# Design review: a nanobody against an Acetobacteraceae metal-dependent hydrolase

Target hydrolase sequence: MFVQERSTLRIQKLLELWYFARAQDVFRHRLSALLPTTLWVRRSPALKLQVMQTQWGNCSPGGTITLNPHLVKAPRDCIDYVILHELCHLKEHNHGPAFWLLLERVMPDWERHKARLDDMAELILQK

Starting nanobody sequence: QVQLQESGGGLVQAGGSLRLSCAASGTTFSIDAMGWYRQAPGKERELVAGILSSGDTIYADSVKSRFTISRDNAKNTVYLQMNSLKPEDTAVYYCAAIIYDDGRVLYWGQGTQVTVSS

A model of the two together, with the target as the first chain:
Amino acid sequence: MFVQERSTLRIQKLLELWYFARAQDVFRHRLSALLPTTLWVRRSPALKLQVMQTQWGNCSPGGTITLNPHLVKAPRDCIDYVILHELCHLKEHNHGPAFWLLLERVMPDWERHKARLDDMAELILQK
Amino acid sequence: QVQLQESGGGLVQAGGSLRLSCAASGTTFSIDAMGWYRQAPGKERELVAGILSSGDTIYADSVKSRFTISRDNAKNTVYLQMNSLKPEDTAVYYCAAIIYDDGRVLYWGQGTQVTVSS
């Protein structure tokens, strides 16, 4: 029992190295593709990858975008939704009406992609 | 501020050896995993080798038996011994570390060029 539990944790940690490599490539490509659609972003934000238990991404006050590497398992449109959501925070710091208007302008169907991602969260993120 | 500093890259003839080093600084937090990745021109970055604080390792099939990863936990340093180098090993080699800092966070080095001539 204890040997199996230790081996499982070891495998999980090694898989994180693999997921981070894949996620790095995917997220950089998607960010570069989406930046031109965001007229308020003047310079490419710093991108940080961090395993998070309850979040797919966040945006720091300084403008660094953090993405959960497990987001790489989601469909492209869901990945784009998270990235655009955080790019909107570079202009609108809270989820008021202005934020949602900004997001809708760059991704009119964002609600569909959010719903798909919420359904996946139970399978991908730790409860 | 966490920094990863790579060294040991360079030009070497096929069949030769290089030893890469990467030291993590700017943290007192534990380092869960360290690894080496590489990216050749026009290709995606790939994991070459990884190592846990326990000493457990993983290798890409293409480097198995030729490359050896090791770490010195006291110095927060990871090493990659590369033997029997082939022109196909030519790439920028990146050090990476997963550090527990308010959650597990991935940090990257700036990369070091390894060029293997035929």
């Amino acid at each position: 029992m204890f040997v199996q539990e230790r081996s499982t944790l070891r495998i999980q940690k090694l898989l994180e190295l693999w997921y981070f490599a894949r996620a790095q490539d995917v997220f950089r490509h998607r960010l570069s593709a989406l930046l031109p659609t965001t007229l308020w972003v003047r310079r490419s934000p710093a991108l940080k990858l961090q395993v998070m238990q309850t979040q797919w991404g966040n945006c720091s006050p300084g403008g660094t975008i953090t993405l959960n590497p497990h987001l790489v398992k989601a469909p492209r449109d869901c990945i784009d939704y998270v990235i655009l959501h955080e790019l909107c925070h570079l202009k609108e710091h809270n989820h008021g009406p202005a934020f949602w208007l900004l997001l809708e302008r760059v991704m009119p169907d964002w609600e569909r992609h959010k719903a798909r991602l919420d359904d996946m969260a139970e399978l991908i993120l730790q409860k | 501020q966490v920094q990863l500093q790579e060294s040991g890259g360079g030009l070497v003839q096929a069949g030769g050896s290089l030893r890469l080093s990467c030291a993590a600084s700017g943290t007192t937090f534990s380092i869960d995993a360290m690894g080496w990745y590489r990216q050749a021109p026009g290709k995606e970055r790939e994991l070459v080798a990884g190592i846990l604080s326990s000493g457990d390792t993983i290798y890409a099939d293409s480097v198995k038996s030729r490359f050896t990863i090791s770490r010195d936990n006291a110095k927060n340093t990871v090493y990659l011994q590369m033997n029997s180098l082939k022109p196909e090993d030519t790439a920028v080699y990146y050090c990476a570390a997963i550090i527990y800092d308010d959650g597990r966070v991935l940090y990257w080095g700036q990369g070091t060029q390894v060029t293997v001539s035929s």

The site combined a target helix with a short strand. The binder's CDR2 lay against target Arg10, Lys13 and Leu14, while its Ala33, Tyr37, Leu47 and Ile98 gathered around target Leu17. CDR3 ran alongside target Lys48 to Val51, making backbone hydrogen bonds.

All structures and binding outcomes here were predicted, not measured. Mutations are in the binder, and numbering runs sequentially along each chain, without an antibody scheme. Each variant was made from and compared with the reference, meaning the best design up to that point.

## 1. D32R

D32R was expected to leave the complex about as stable as before. In CDR1, Asp32 had only grazed target Lys13. Arg32 formed a salt bridge with target Asp119, but in a different pose that brought no clear advantage. The starting design remained the reference.

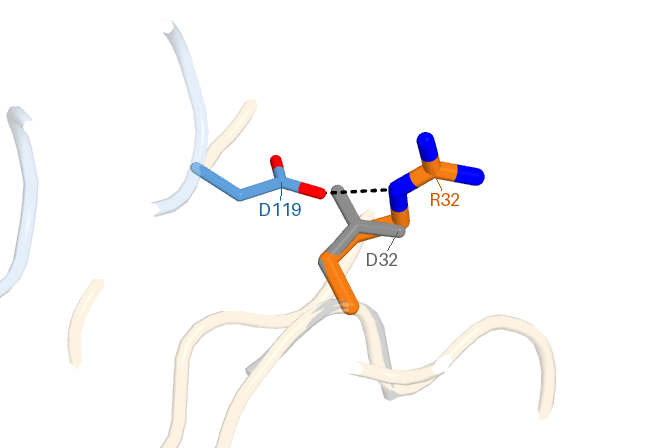
D32R near target Asp119, with the old binder laid onto the new pose, the old side chain gray, the new orange and the target blue. Each close-up shows one of several predicted models, with close polar atoms joined by dashes; the text goes by what most predictions agree on, which may be fewer bonds.

## 2. R104Q and L106Y

The R104Q/L106Y variant's engagement with the target likely faded. In CDR3, Arg104 had formed a salt bridge with target Glu16, and Leu106 had rested against target Phe20. The variant could not be placed reliably. Losing the charge was a plausible cause, but the two mutations were not separated.

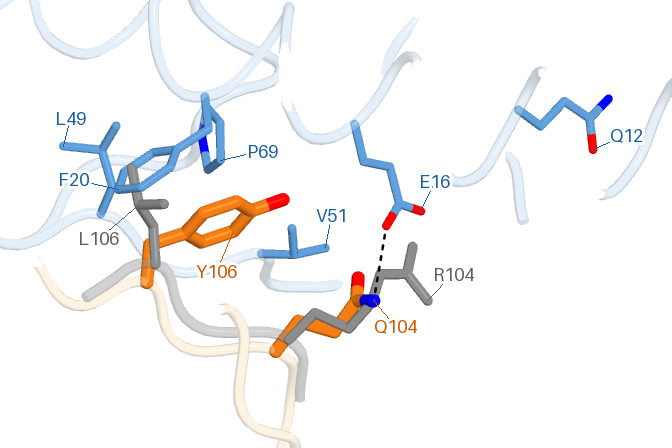
R104Q and L106Y with target Glu16, Phe20, Leu49 and Val51.

## 3. M34L and L52K

In the model, M34L with L52K rendered the binder less sticky toward the target. Met34 in CDR1 had scarcely reached target Leu17, whereas Leu52 in CDR2 had lain against target Arg10, Lys13 and Leu14. No dependable pose emerged. The basic neighbours may have repelled lysine, though M34L could also have contributed.

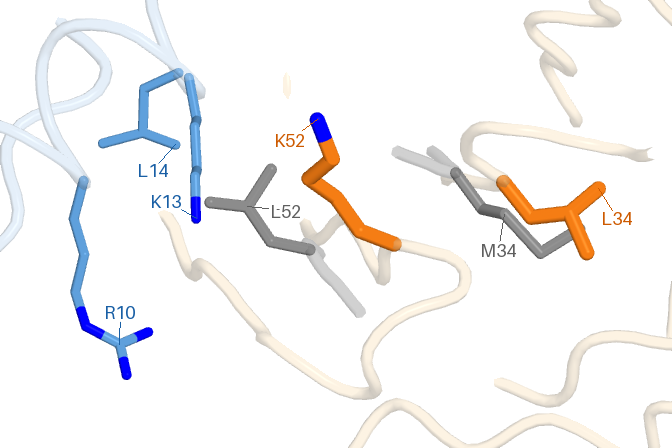
L52K and M34L with target Arg10, Lys13 and Leu14.

## 4. T57W

Introducing T57W gave tighter predicted binding. Thr57 in CDR2 had made only marginal contact with target Leu14. Trp57 reached Phe2 and Gln4 in the target's N-terminal loop, suggesting that its broad ring covered surface a threonine could not. This variant became the reference.

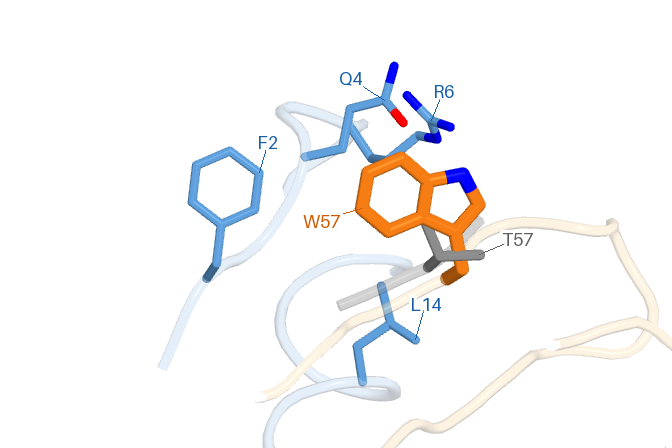
T57W with target Phe2, Gln4 and Leu14.

## 5. W57A

W57A was expected to weaken the complex. It removed the ring that had met target Phe2 and Gln4, and the pose became uncertain. Alanine, like threonine, was probably too small to reach that loop, and Trp57 stayed.

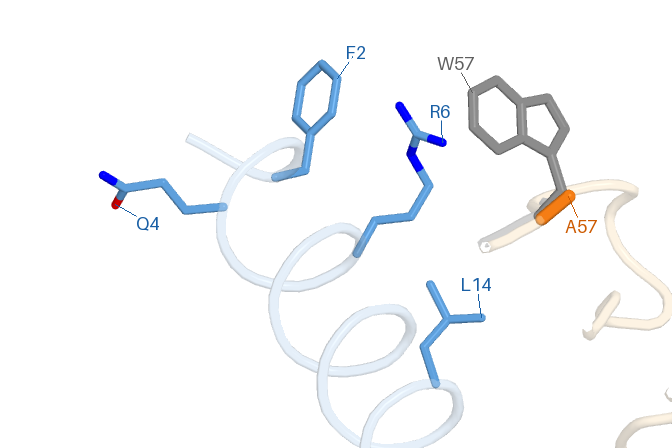
W57A with target Phe2, Gln4 and Leu14.

## 6. L52F and G103L

The L52F/G103L variant's engagement likely fell sharply. Leu52 had fitted against target Arg10, Lys13 and Leu14, and Gly103 in CDR3 had brushed target Gln50 and Val51. Added bulk at either position may have disturbed the fit, but there was no reliable pose to show it.

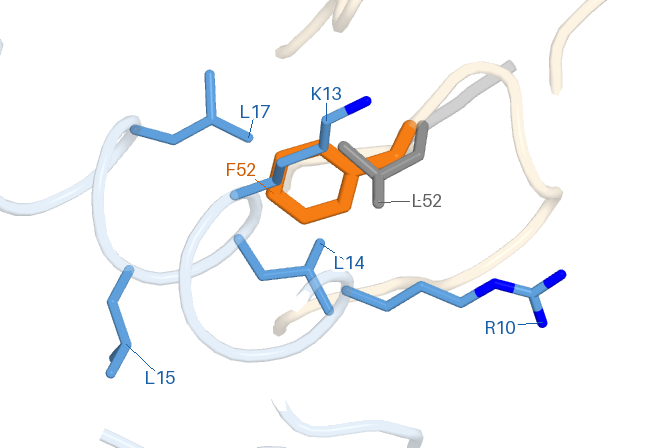
L52F, laid onto the earlier design's pose, with target Arg10, Lys13 and Leu14.

## 7. R104G

R104G made the modelled binder much less sticky. Arg104 had paired with target Glu16 through its side chain and with target Val51 through its backbone. The variant had no convincing pose. Glycine removed the positive charge and may also have loosened CDR3.

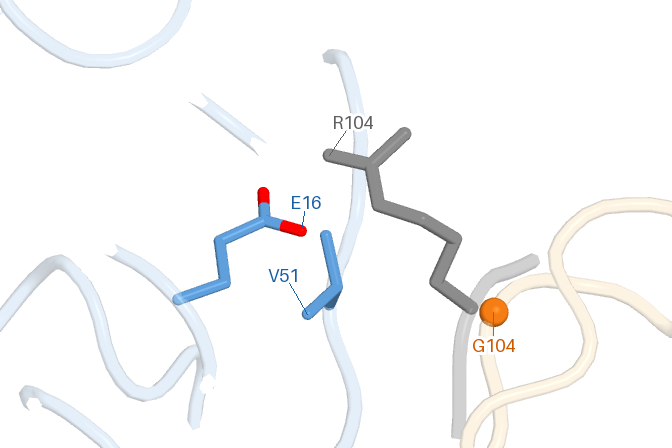
R104G with target Glu16 and Val51.

## 8. V105A and L106F

With V105A and L106F, predicted binding tightened. Ala105 kept valine's contact with target Gln50 but lost Lys48. Phe106 retained the backbone bond to target Leu49 and packed against Phe20 and Ala21, where leucine had met Phe20 and Leu49. Binder Leu47 lost contact with target Leu17.

The ring may have covered the hydrophobic helix face better, although neither mutation was tested alone. Both entered the reference.

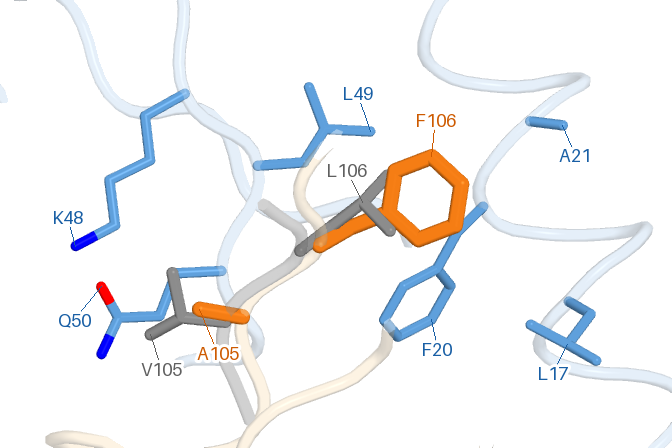
V105A and L106F with target Phe20, Ala21, Leu49 and Gln50.

## 9. G103H

G103H was expected to weaken the complex greatly. Gly103 had hardly touched target Gln50 and Val51, yet replacing it left no trustworthy pose. Those contacts did not explain the loss; the loop may have needed glycine's small size or backbone freedom.

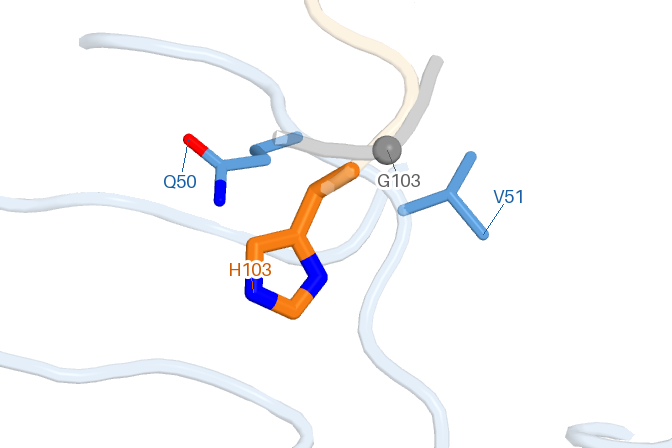
G103H with target Gln50 and Val51.

## 10. F106R

The F106R variant's engagement likely dropped steeply. Phe106 had covered target Phe20 and Ala21, and with arginine the binder could not be positioned with confidence. A charged group was presumably costly to bury against that nonpolar patch.

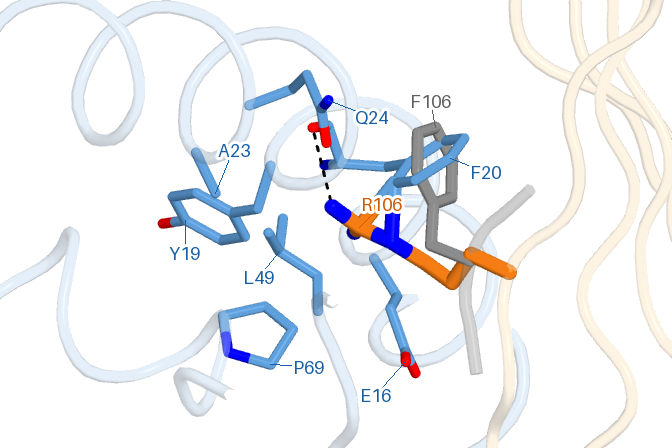
F106R with target Glu16, Phe20, Gln24 and Leu49.

## 11. D56F

D56F rendered the binder stickier in the prediction. Asp56 in CDR2 had formed a salt bridge with target Arg10. Phe56 instead nestled among target Gln4, Glu5, Ser7, Arg10, Ile11 and Leu14, where loop met helix, and this wider packing apparently outweighed the lost charge pair.

In the framework, Arg45 gained a hydrogen bond to target Gln24 and a salt bridge to Asp25, while Tyr37 lost its contacts with target Leu17, and Trp108 with target Ala21. D56F was carried forward.

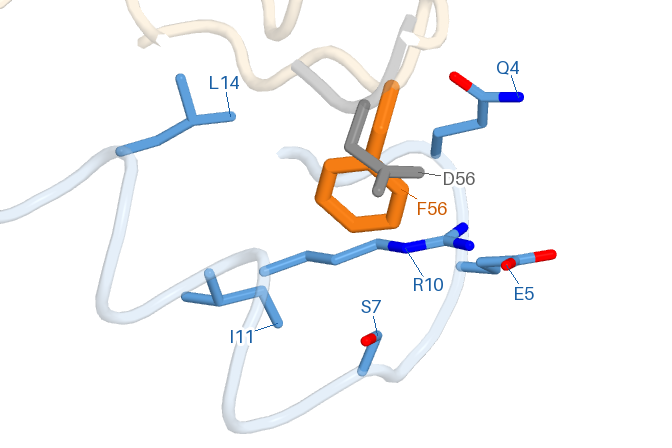
D56F with target Gln4, Ser7, Arg10, Ile11 and Leu14.

## 12. R104A

Introducing R104A gave far looser predicted binding. Ala104 still touched target Val51, but the backbone bond to it and the salt bridge to target Glu16 were gone. This suggested that arginine both supplied charge and held CDR3 in register.

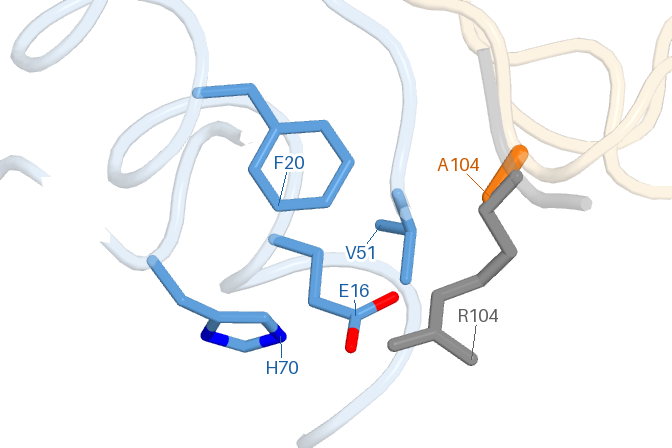
R104A with target Glu16, Phe20 and Val51.

## 13. A33V

A33V was expected to weaken the complex substantially. Ala33 in CDR1 had sat against target Leu17, whereas Val33 met Leu14 instead. The space probably suited a methyl group, with a branched side chain shifting the binder on the helix.

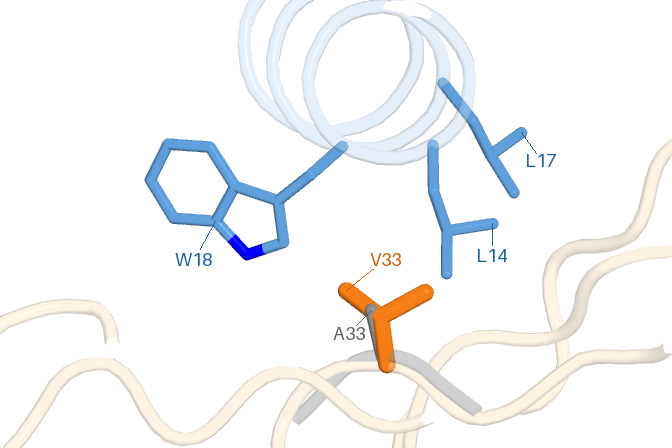
A33V with target Leu14, Leu17 and Trp18, the old binder laid onto the new pose.

## 14. W57M and R104Y

The W57M/R104Y variant likely engaged the target far more weakly. By this stage, Trp57 lay against target Val3 and Gln4 and hydrogen-bonded to Gln4, while Arg104 still paired with target Glu16. No reliable pose was found. Losing arginine could have sufficed, judging by R104G and R104A, so methionine's effect remained unknown.

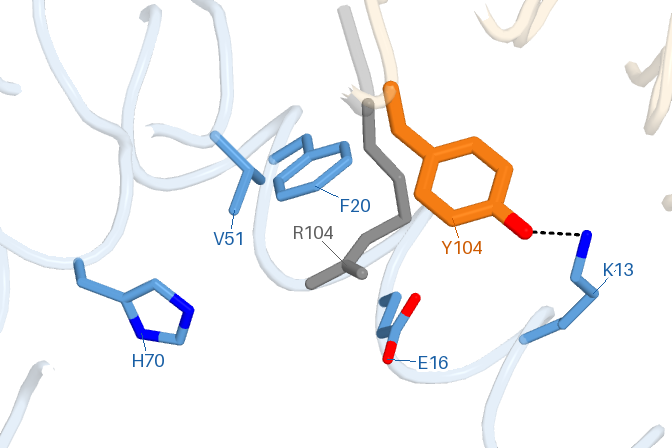
R104Y with target Glu16, Phe20 and Val51.

## 15. I58L and Y107Q

As modelled, I58L with Y107Q left the binder less sticky. Ile58 in CDR2 had touched target Met1, Val3 and Leu14; Leu58 kept only Leu14. In CDR3, Tyr107 had skimmed target Lys48, and Gln107 made no lasting contact. Binder Arg45 also lost its bond to target Gln24, and Trp108 its packing against target Leu49. Either mutation could have contributed, and the pair was dropped.

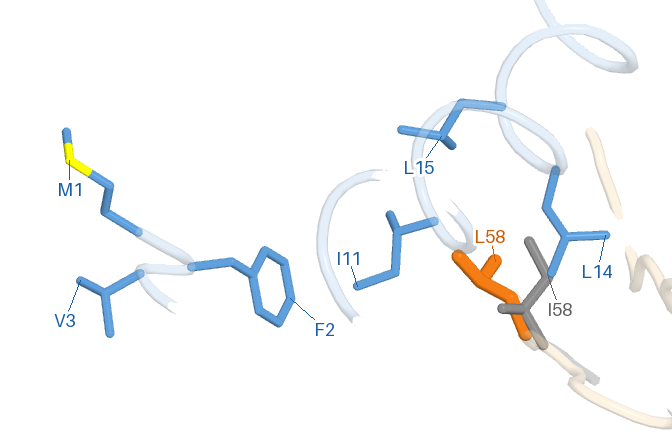
I58L with target Met1, Val3 and Leu14.

## 16. S54E, I58L and D102K

Together, S54E, I58L and D102K tightened predicted binding. Ser54 in CDR2 had made no stable contact, and Glu54 just reached target Arg10. Leu58 this time kept target Met1, Val3 and Leu14, so leucine did not inevitably lose them. In CDR3, Lys102 lacked Asp102's backbone bond to target Gln50, but binder Asp101 gained one.

These small shifts did not clearly explain the gain or single out a mutation. All three entered the reference.

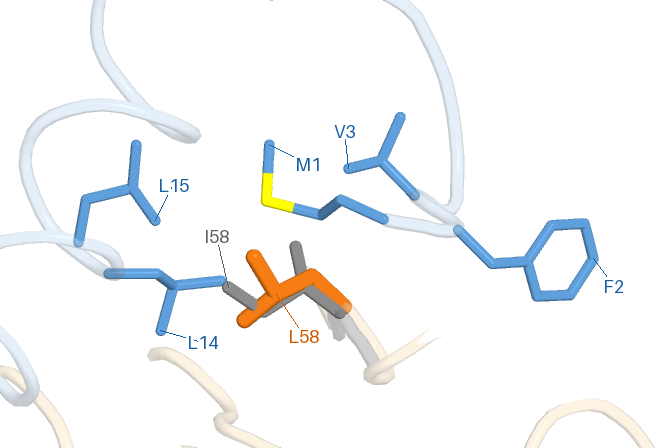
I58L with target Met1, Phe2, Val3 and Leu14.

## 17. I98Y

I98Y was expected to destabilize the complex severely. Ile98 in CDR3 had fitted among target Glu16, Leu17 and Phe20. The variant gave no credible pose, perhaps because tyrosine was too long for this central space.

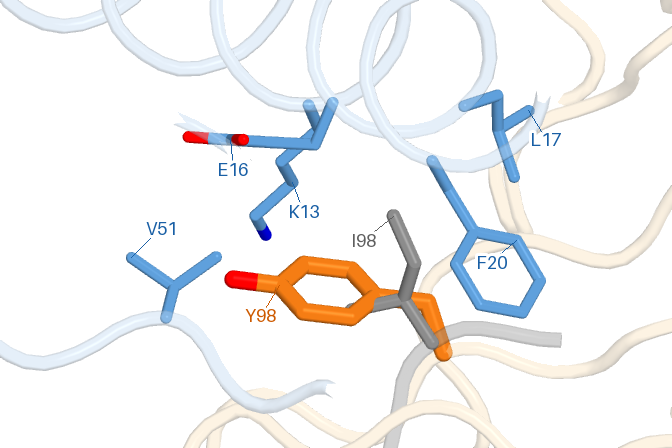
I98Y with target Glu16, Leu17 and Phe20.

## 18. F56D

The F56D variant's engagement likely diminished. Asp56 regained the salt bridge to target Arg10 but gave up the ring's broad packing. Binder Glu54 gained a salt bridge to target Lys13, while Arg45 lost its bonds to target Gln24 and Asp25, and Trp57 lost one to target Gln4. The reversal supported packing over charge at this position, and Phe56 stayed.

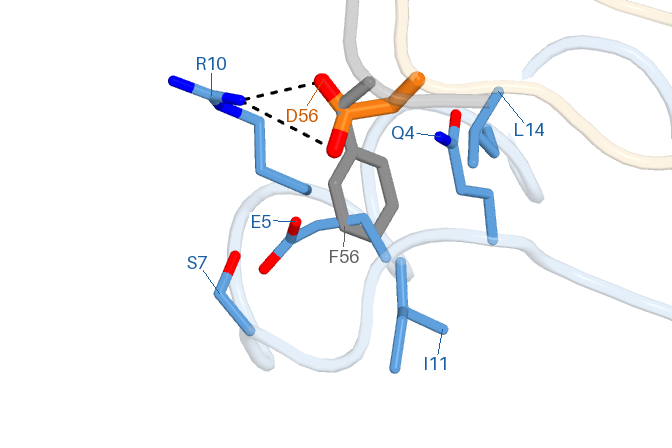
F56D with target Gln4, Ser7, Arg10, Ile11 and Leu14.

## The resulting design

Variant 16 was the best overall, with this sequence: QVQLQESGGGLVQAGGSLRLSCAASGTTFSIDAMGWYRQAPGKERELVAGILSEGFWLYADSVKSRFTISRDNAKNTVYLQMNSLKPEDTAVYYCAAIIYDKGRAFYWGQGTQVTVSS

It carried S54E, D56F, T57W, I58L, D102K, V105A and L106F. It was predicted to bind far better than the starting design, with a confidently modelled interface.

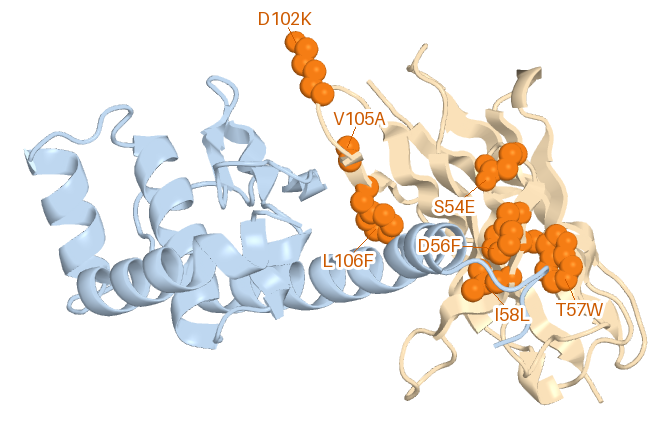
The whole final complex, with the target pale blue, the binder pale orange and side chains that differ from the start as orange spheres.

## What this target wants from a binder

The predictions favored aromatic side chains at three binder positions: Phe56 at the target's loop-helix junction, Trp57 along its N-terminal loop, and Phe106 against its Phe20 and Ala21, though the last arrived together with Ala105. They also favored Arg104 opposite target Glu16, with CDR3 backbone bonds to target Leu49 and Val51. Binder position 58 accommodated isoleucine or leucine, and framework Tyr37, Arg45 and Trp108 contributed contacts but were never varied.

Elsewhere, the models preferred small residues at Ala33 and Gly103 and an aliphatic one at Ile98. Leu52 also seemed worth keeping, though it was only changed in pairs. They argued against adding bulk at these positions, placing charge at 56 or 106, shrinking Trp57 or replacing Arg104.